# Fitting a nanobody to a Niabella methyltransferase

The surface this nanobody covers is assembled from distant parts of one chain: a loop near the N-terminus, two helical stretches and the C-terminal tail. Much of it is hydrophobic, with an aspartate set among the nonpolar side chains. It belongs to methylated-DNA--protein-cysteine methyltransferase from Niabella, a DNA repair enzyme.

Target sequence: MTQYVYKEITSPTGPLRLITDGKHLIGVLWKPFDDAEGLIQDAAHPVLVRTEEQLAAYFAGKRQQFELPLKFIGTDFQKRVWELLLDIPFGQTISYGEMAKRVGDIKTVRAVGGALNKNPIPIIVPCHRVVGSDGKMVGFGGGVANKIYLLDLENPKQQLALW

Starting nanobody: QLQLVESGGGLVQAGGSMRLSCAASRNIISDLVGWHRQAPGKQRELVAKIKYEFPIYADSVKGRFTISRDNTKNTVYLQMNSLKVEDTAVYYCAALDLEKIEYYWGQGTQVTVSS

Folding the sequences together gives this model.
């Protein structure tokens, strides 16, 4: 039976719960947190400490890329979308349509949006870098405020040019 | 609506220190707040911004300036140490309401650093 371990940290996007299966990071959650049934809190777990350190550096503007052991739990389609997110560079965005093209089928644009909304490891797996073709901020599980914050952090002169 | 009122500017000798304050007319706990400056003939530039306890600084002020906040007073501070003539500018308090995507600016306060 896989034992899941967690810790909770503060962040400029609000409190985060980090979850590992012992070897890989499998989740990053915003409030509200589901109950911790079946989870063991371990603030010193090596995967979670390394994740916290890299997130702190990212939020401080000192890190642009993450080097963490990730494992996706989801359907084959979801995993393909989440893996392709990792190819979007820091400070860049693409449209939902462009993501669907990368998946290999432009007709999947609605399904892509659904997979992005179910991203289990947001921030690190950068679903916030996928935006509407008109720049609209939709389809983000952490809320519009957090999506705007992350985009401003990564490219303050793009959409939020006054910052 | 959000109103921002800066205070604390003035004249200071190079190497000196100064603290700017920005009083907000409402709770700004969840806002992205900070300071920009505009020197004569230059574009306005970010100095520092903060969300919760997570600051970001422009490279030109790292190690010399500290942004902080007091949420009980709805106030943001900029502590400026080791001031240089190049720091001479009008300093503006700014806030971004991340929910509404609305920008608010103070009127600015002059900081003049003399050699």
């Amino acid at each position: 039976m896989t034992q899941y371990v967690y810790k909770e940290i503060t962040s400029p996007t609000g409190p985060l719960r980090l979850i590992t299966d012992g070897k890989h990071l499998i989740g990053v959650l915003w409030k509200p947190f589901d109950d911790a049934e079946g989870l063991i809190q371990d603030a010193a777990h090596p995967v979670l400490v390394r994740t916290e350190e890299q997130l702190a550096a990212y939020f401080a503007g000192k890190r642009q890329q993450f080097e963490l052991p990730l494992k996706f739990i989801g359907t084959d389609f979801q995993k393909r979308v989440w893996e392709l997110l990792l190819d979007i560079p820091f400070g860049q965005t693409i449209s939902y349509g462009e993501m669907a093209k990368r998946v290999g089928d432009i007709k999947t644009v609605r399904a892509v949006g659904g997979a992005l909304n179910k991203n289990p490891i947001p921030i690190i797996v950068p679903c916030h870098r996928v935006v509407g073709s008109d720049g609209k901020m939709v389809g983000f599980g952490g809320g519009v405020a957090n999506k705007i914050y992350l985009l401003d952090l990564e490219n303050p002169k793009q959409q939020l040019a006054l910052w | 609506q959000l109103q921002l009122v800066e205070s604390g500017g003035g004249l200071v000798q190079a190497g000196g220190s100064m603290r700017l304050s920005c009083a907000a007319s409402r709770n700004i706990i969840s806002d992205l707040v900070g300071w920009h400056r505009q020197a004569p003939g230059k574009q306005r530039e970010l100095v520092a911004k903060i969300k919760y306890e997570f600051p970001i600084y422009a490279d030109s002020v790292k190690g010399r300036f500290t942004i902080s906040r007091d949420n009980t007073k709805n106030t943001v501070y900029l502590q400026m140490n080791s001031l240089k003539v190049e720091d001479t500018a009008v300093y503006y308090c700014a806030a971004l309401d991340l929910e509404k995507i609305e920008y608010y600016w103070g009127q600015g306060t002059q900081v003049t650093v003399s050699s």

All structures here are computed, and every verdict on binding comes from a prediction of the interface rather than a measurement. Residues are numbered sequentially along each chain, without an antibody numbering scheme.

Each candidate makes one or more replacements in the parent, the best nanobody so far, beginning with the starting design. The replacements fall in the binder's variable loops, CDR1, CDR2 and CDR3.

## 1. K51L/I101M/Y103H

In CDR2, K51 hydrogen-bonds to the backbone of target P12 and lies against P12 and Y149. In CDR3, I101 touches target I148, while Y103 meets the target's tail at L160, L162 and W163.

With all three replaced, the modelled interface deteriorates sharply. No reliable binding pose emerges, and the damage cannot be assigned to any one replacement.

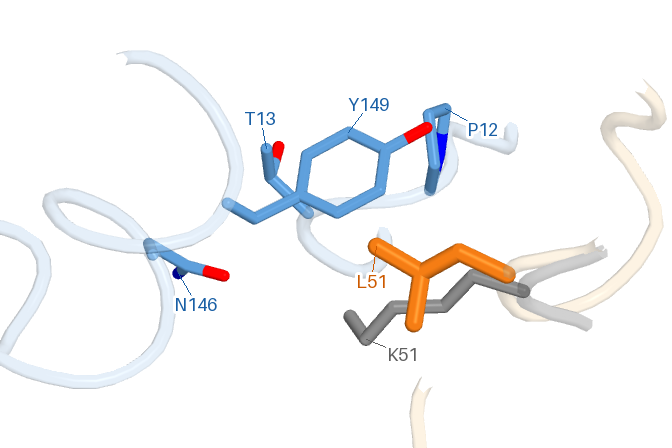
K51L laid onto the parent's pose, with the old side chain gray, the new one orange, and target P12, T13, N146 and Y149 blue. In every panel, a dashed line is a polar contact in that particular model; some don't hold up in repeat predictions, and the text doesn't count them.

## 2. K49H

The binder's K49 forms a salt bridge with target D152 and rests against W163. Under histidine, the modelled interface deteriorates severely, leaving the nanobody's placement uncertain. Histidine is shorter than lysine and mostly uncharged at neutral pH, so it probably cannot maintain the bridge.

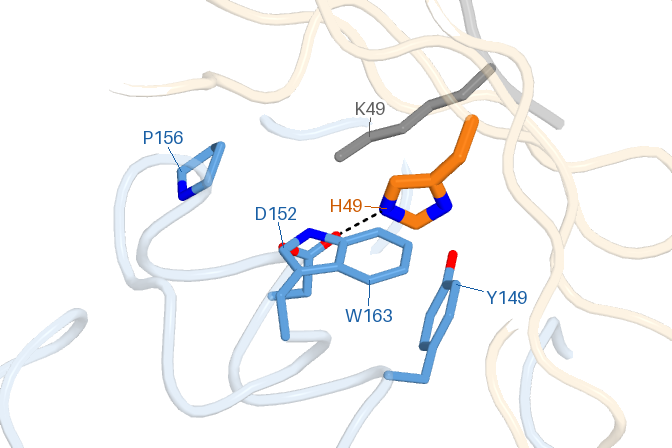
K49H beside target Y149, D152, P156 and W163.

## 3. K51N

This time K51, which contacts target P12 and Y149, changes alone. The modelled interface deteriorates greatly, and no dependable pose is found. Asparagine can donate a hydrogen bond, but it likely lacks the reach to offer one to the P12 backbone, along with the long hydrocarbon stem that lysine lays against rings.

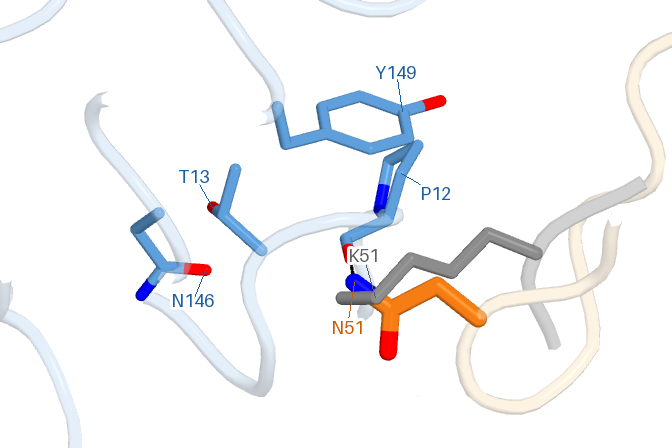
K51N with target P12, T13, N146 and Y149.

## 4. F54S

The ring of binder F54 covers T10, S11 and P12 in the target's N-terminal loop. Serine makes the modelled interface deteriorate steeply, with no settled pose. A small polar side chain presumably leaves bare the surface that the ring buries.

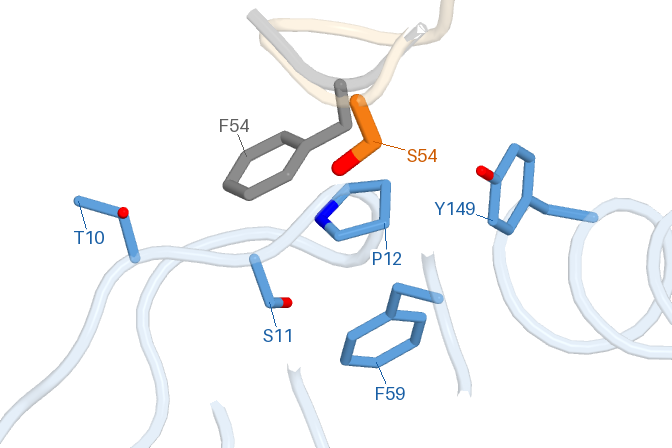
F54S overlaid on the parent's pose, near target T10, S11, P12, F59 and Y149.

## 5. Y103S

Binder Y103 leans on target L160, L162 and W163. With serine in its place, the modelled interface improves, and this candidate becomes the parent.

S103 hydrogen-bonds to the backbone of target L162. Binder L96 and I101 also gain contact with that leucine, while framework residue W105 loses it. Removing the ring may let the tail settle differently against CDR3, its backbone within reach of the serine hydroxyl.

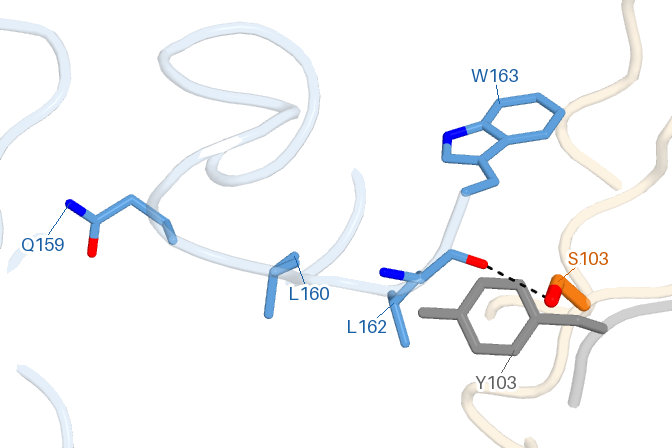
Y103S alongside target Q159, L160, L162 and W163.

## 6. G34Y

G34, in CDR1, has no side chain and only grazes target W163. The modelled interface deteriorates when it becomes tyrosine, so the parent stays.

Y34 makes a hydrogen bond to target D152, but binder L32 loses its packing against target W163, as does binder K51 against target P12. Making room for the ring seems to cost more here than the new bond returns.

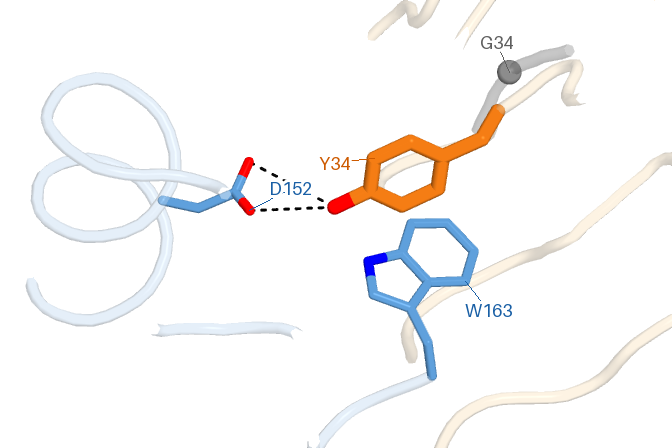
G34Y with target D152 and W163.

## 7. I56V

Binder I56 brushes target F59, A60, Y149 and L153. Trimming it to valine leaves the modelled interface essentially unchanged, and the replacement is not kept. V56 still skims F59, A60 and L153, though binder K51 stops packing against target P12. Such loose contact at position 56 may explain why one carbon matters so little.

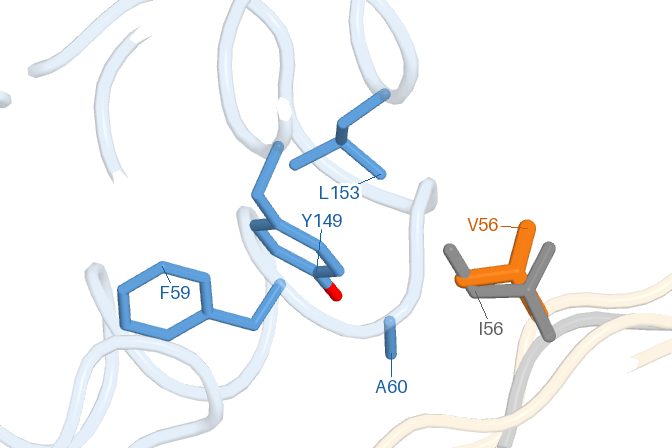
I56V facing target F59, A60, Y149 and L153.

## 8. E53T/I56W/I101L

Binder E53 makes glancing contact with target T10, I56 sits lightly on the patch around target A60, and I101 presses on target I148 and L162. The modelled interface deteriorates badly, and the pose becomes unreliable. Tryptophan could be too bulky for position 56, but its effect cannot be separated from those of its companions.

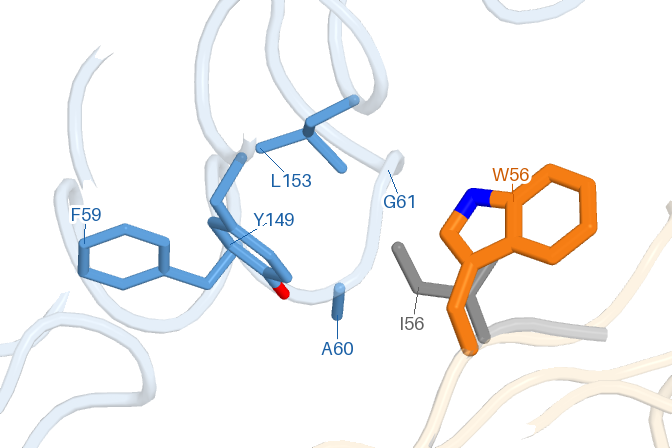
I56W among target F59, A60, G61, Y149 and L153.

## 9. L32I/V33D/P55R

In the parent, L32 lies against target Y149 and W163, V33 just reaches W163, and P55 has no lasting target contact. Together, the replacements cause the modelled interface to deteriorate heavily, without a trustworthy pose to inspect. New charges or the loss of a rigid proline might distort the binder's loops, though no single cause is isolated.

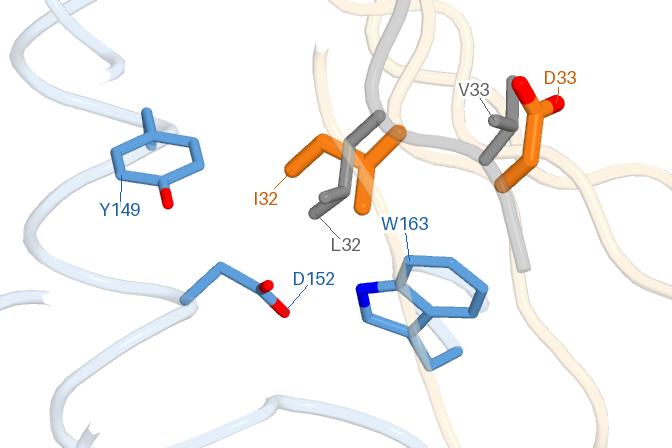
L32I/V33D near target Y149, D152 and W163.

## 10. K49Y

Tyrosine now replaces the lysine that pairs with target D152 and touches W163. The modelled interface deteriorates drastically, and the binder cannot be placed with confidence. As with histidine, a ring appears to be no substitute for a flexible, positively charged side chain.

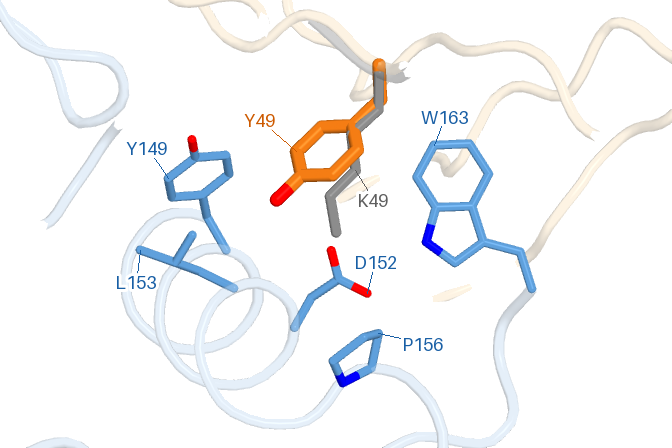
K49Y superimposed on the parent's pose, with target Y149, D152, L153, P156 and W163.

## 11. K49W/A95M/I101V

K49, the partner of target D152, changes along with two CDR3 residues: A95, which grazes target W163, and I101, which contacts target I148 and L162. The result is a large deterioration of the modelled interface and no clear pose. Losing the salt bridge would fit the other results at position 49, although A95M and I101V may contribute.

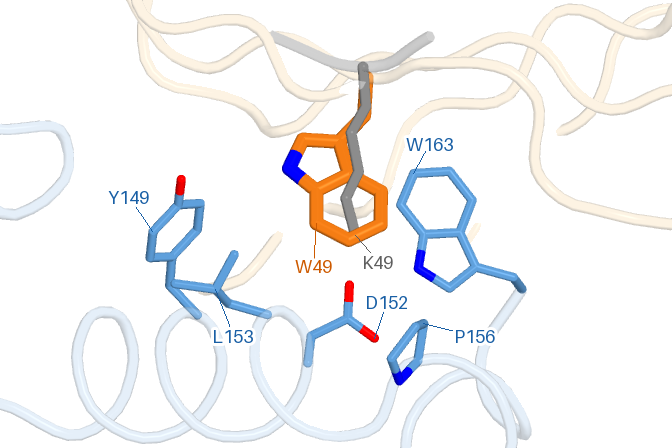
K49W beside target Y149, D152, L153, P156 and W163.

## 12. L98Y

L98, in CDR3, nestles against A145, I148 and Y149 on one face of a target helix. With tyrosine, the modelled interface deteriorates sharply and yields no convincing pose. A longer, flat side chain with a polar tip probably fits this hydrophobic spot poorly.

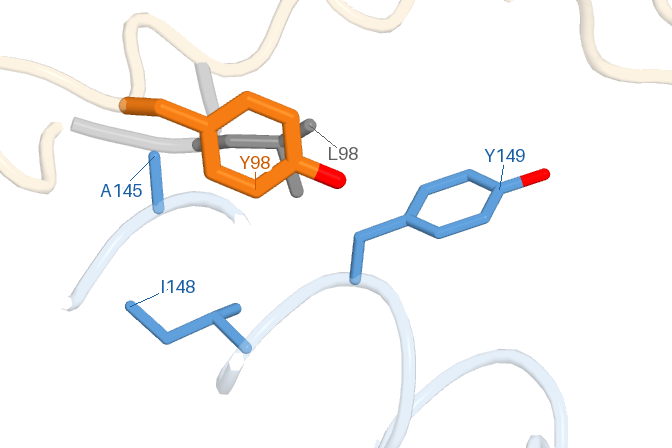
L98Y against target A145, I148 and Y149.

## 13. L98V

The same leucine, resting on target A145, I148 and Y149, becomes valine. Again the modelled interface deteriorates severely, and the pose is unresolved. Valine is hydrophobic but shorter, and it branches closer to the backbone. Taken with the tyrosine result, this suggests that the site selects for size and shape.

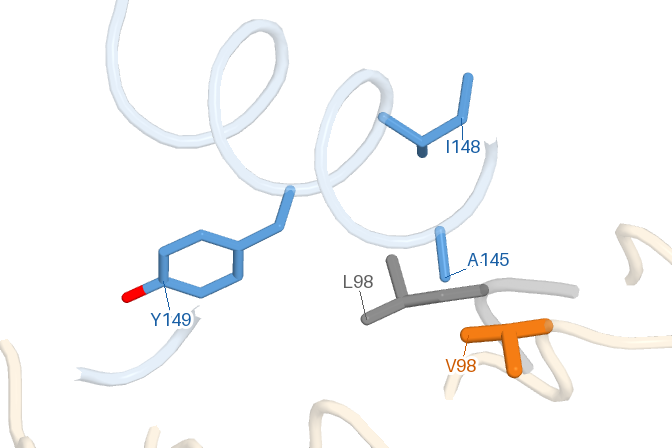
L98V placed on the parent's pose, by target A145, I148 and Y149.

## 14. F54W

Binder F54, lying on target T10, S11 and P12, gives way to tryptophan. The modelled interface improves, and F54W joins Y103S in the parent.

W54 keeps S11 and P12, gives up T10, and reaches A56 and F59 on a neighbouring target helix. The larger ring system likely helps by spanning loop and helix together.

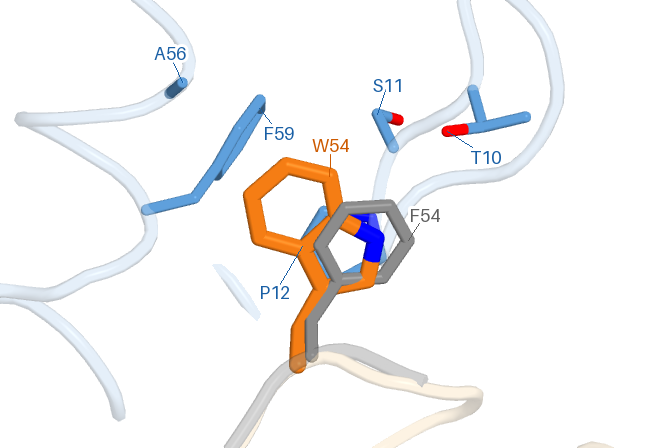
F54W with target T10, S11, P12, A56 and F59.

## 15. I56V

In the new parent, I56 sits more snugly against target A60 and L153. With valine, the modelled interface holds about steady, and the parent is retained. V56 packs against A60 alone, while binder W54 picks up target T10, so the loss and gain may offset each other.

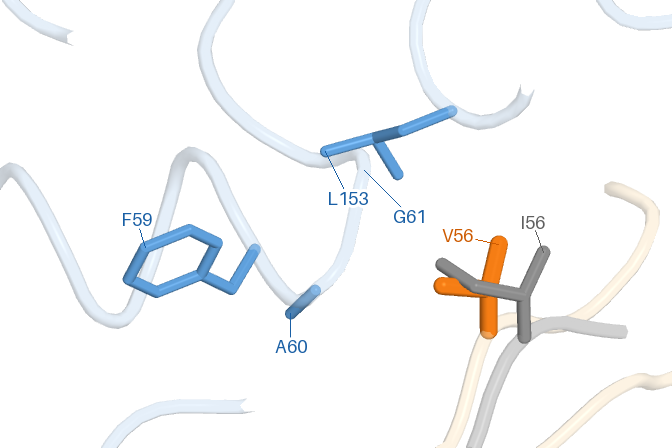
I56V near target F59, A60, G61 and L153.

## 16. Y52L

Binder Y52 rests on target P12. Leucine makes little difference to the modelled interface and is not carried forward. L52 still touches P12, and binder E99 gains contact with target A145. Nonpolar contact with the proline seems sufficient, with or without an aromatic ring.

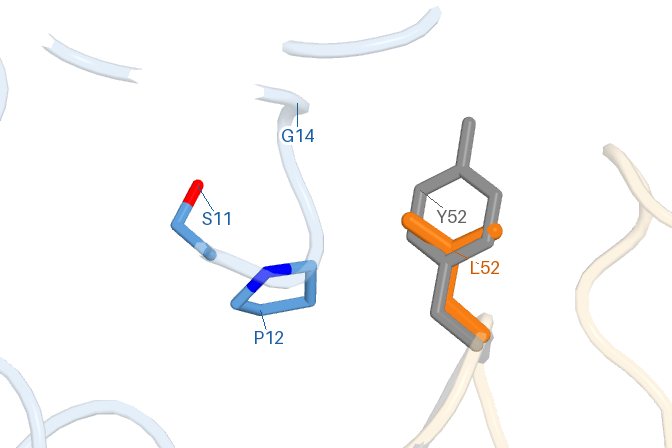
Y52L next to target S11, P12 and G14.

## 17. W54L

Leucine now replaces W54, which spans target S11, P12, A56 and F59. The modelled interface deteriorates greatly, leaving no credible pose. Hydrophobicity alone is apparently not enough: the results for serine, leucine, phenylalanine and tryptophan point to a need for a broad aromatic face.

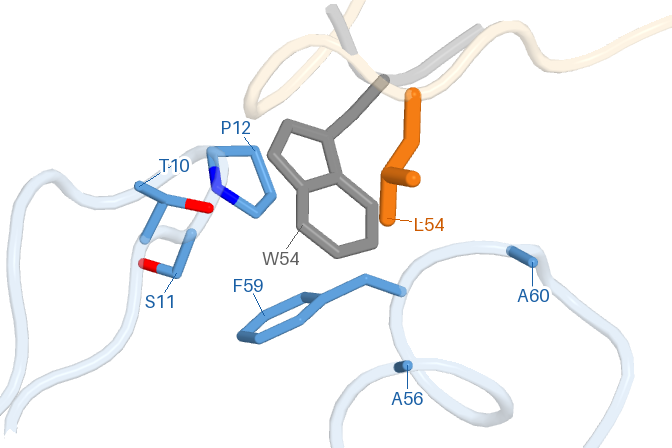
W54L overlaid on the parent's pose, with target T10, S11, P12, A56, F59 and A60.

## 18. S30D/G34Y/I56V

Binder S30 has no consistent target contact, G34 skims target W163, and I56 lies against target A60 and L153. With the three replaced together, the modelled interface improves, and all are kept.

D30 makes no steady contact either, and V56 retains A60. Y34 hydrogen-bonds to target D152 and packs against it and L160. Binder L32, H36 and K49 all let go of target W163: L32 now touches D152, H36 meets L160, and K49 adds a hydrogen bond to the D152 backbone.

This regrouping around the aspartate may explain the gain, but no single replacement can take the credit. G34Y alone is harmful in an earlier parent, I56V alone is neutral, and S30D is never tried separately.

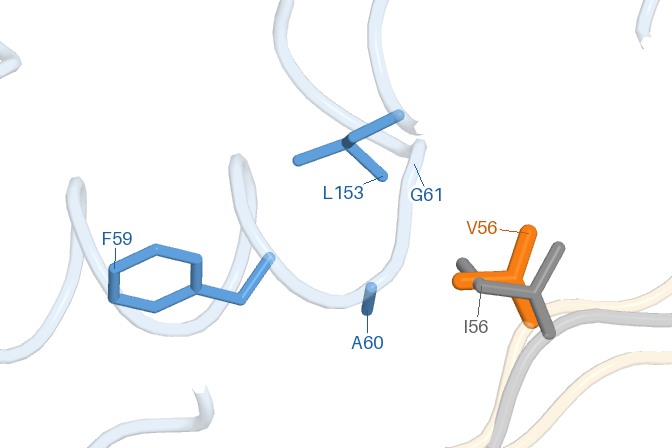
I56V, one of this candidate's replacements, with target F59, A60, G61 and L153.

## What this target wants from a binder

Candidate 18 is the best design overall. It carries S30D/G34Y/F54W/I56V/Y103S, and its modelled interface is confidently predicted and greatly improved over the start.

Final nanobody: QLQLVESGGGLVQAGGSMRLSCAASRNIIDDLVYWHRQAPGKQRELVAKIKYEWPVYADSVKGRFTISRDNTKNTVYLQMNSLKVEDTAVYYCAALDLEKIESYWGQGTQVTVSS

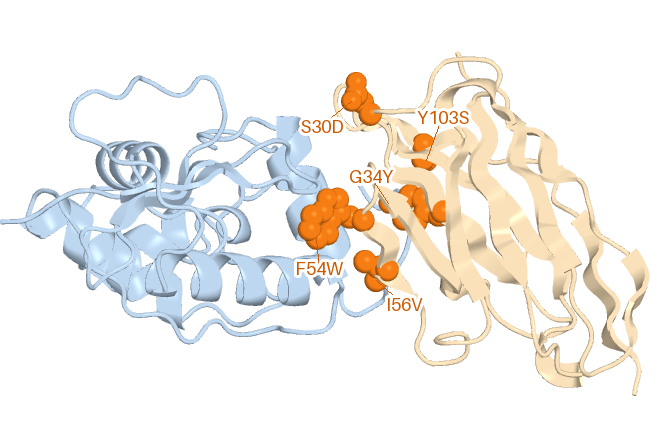
The whole final complex, with the target pale blue, the binder pale orange, and side chains that differ from the start as orange spheres.

The predictions favor an interface carried by binder positions 49, 51, 54 and 98. Lysine at 49 pairs with target D152, and lysine at 51 reaches the backbone of target P12. A large aromatic at 54, preferably tryptophan, links the target's N-terminal loop to A56 and F59. Leucine at 98 fits the target helix at A145, I148 and Y149.

Around this core, the models prefer serine to tyrosine at binder position 103, and they tolerate leucine at 52 and valine at 56. Tyrosine at 34 offers another hydrogen bond to target D152, but is favored only in the design that also has D30, W54 and V56.

To preserve predicted binding, avoid trading either lysine for a neutral residue, removing the aromatic ring at 54, or moving away from leucine's size and shape at 98.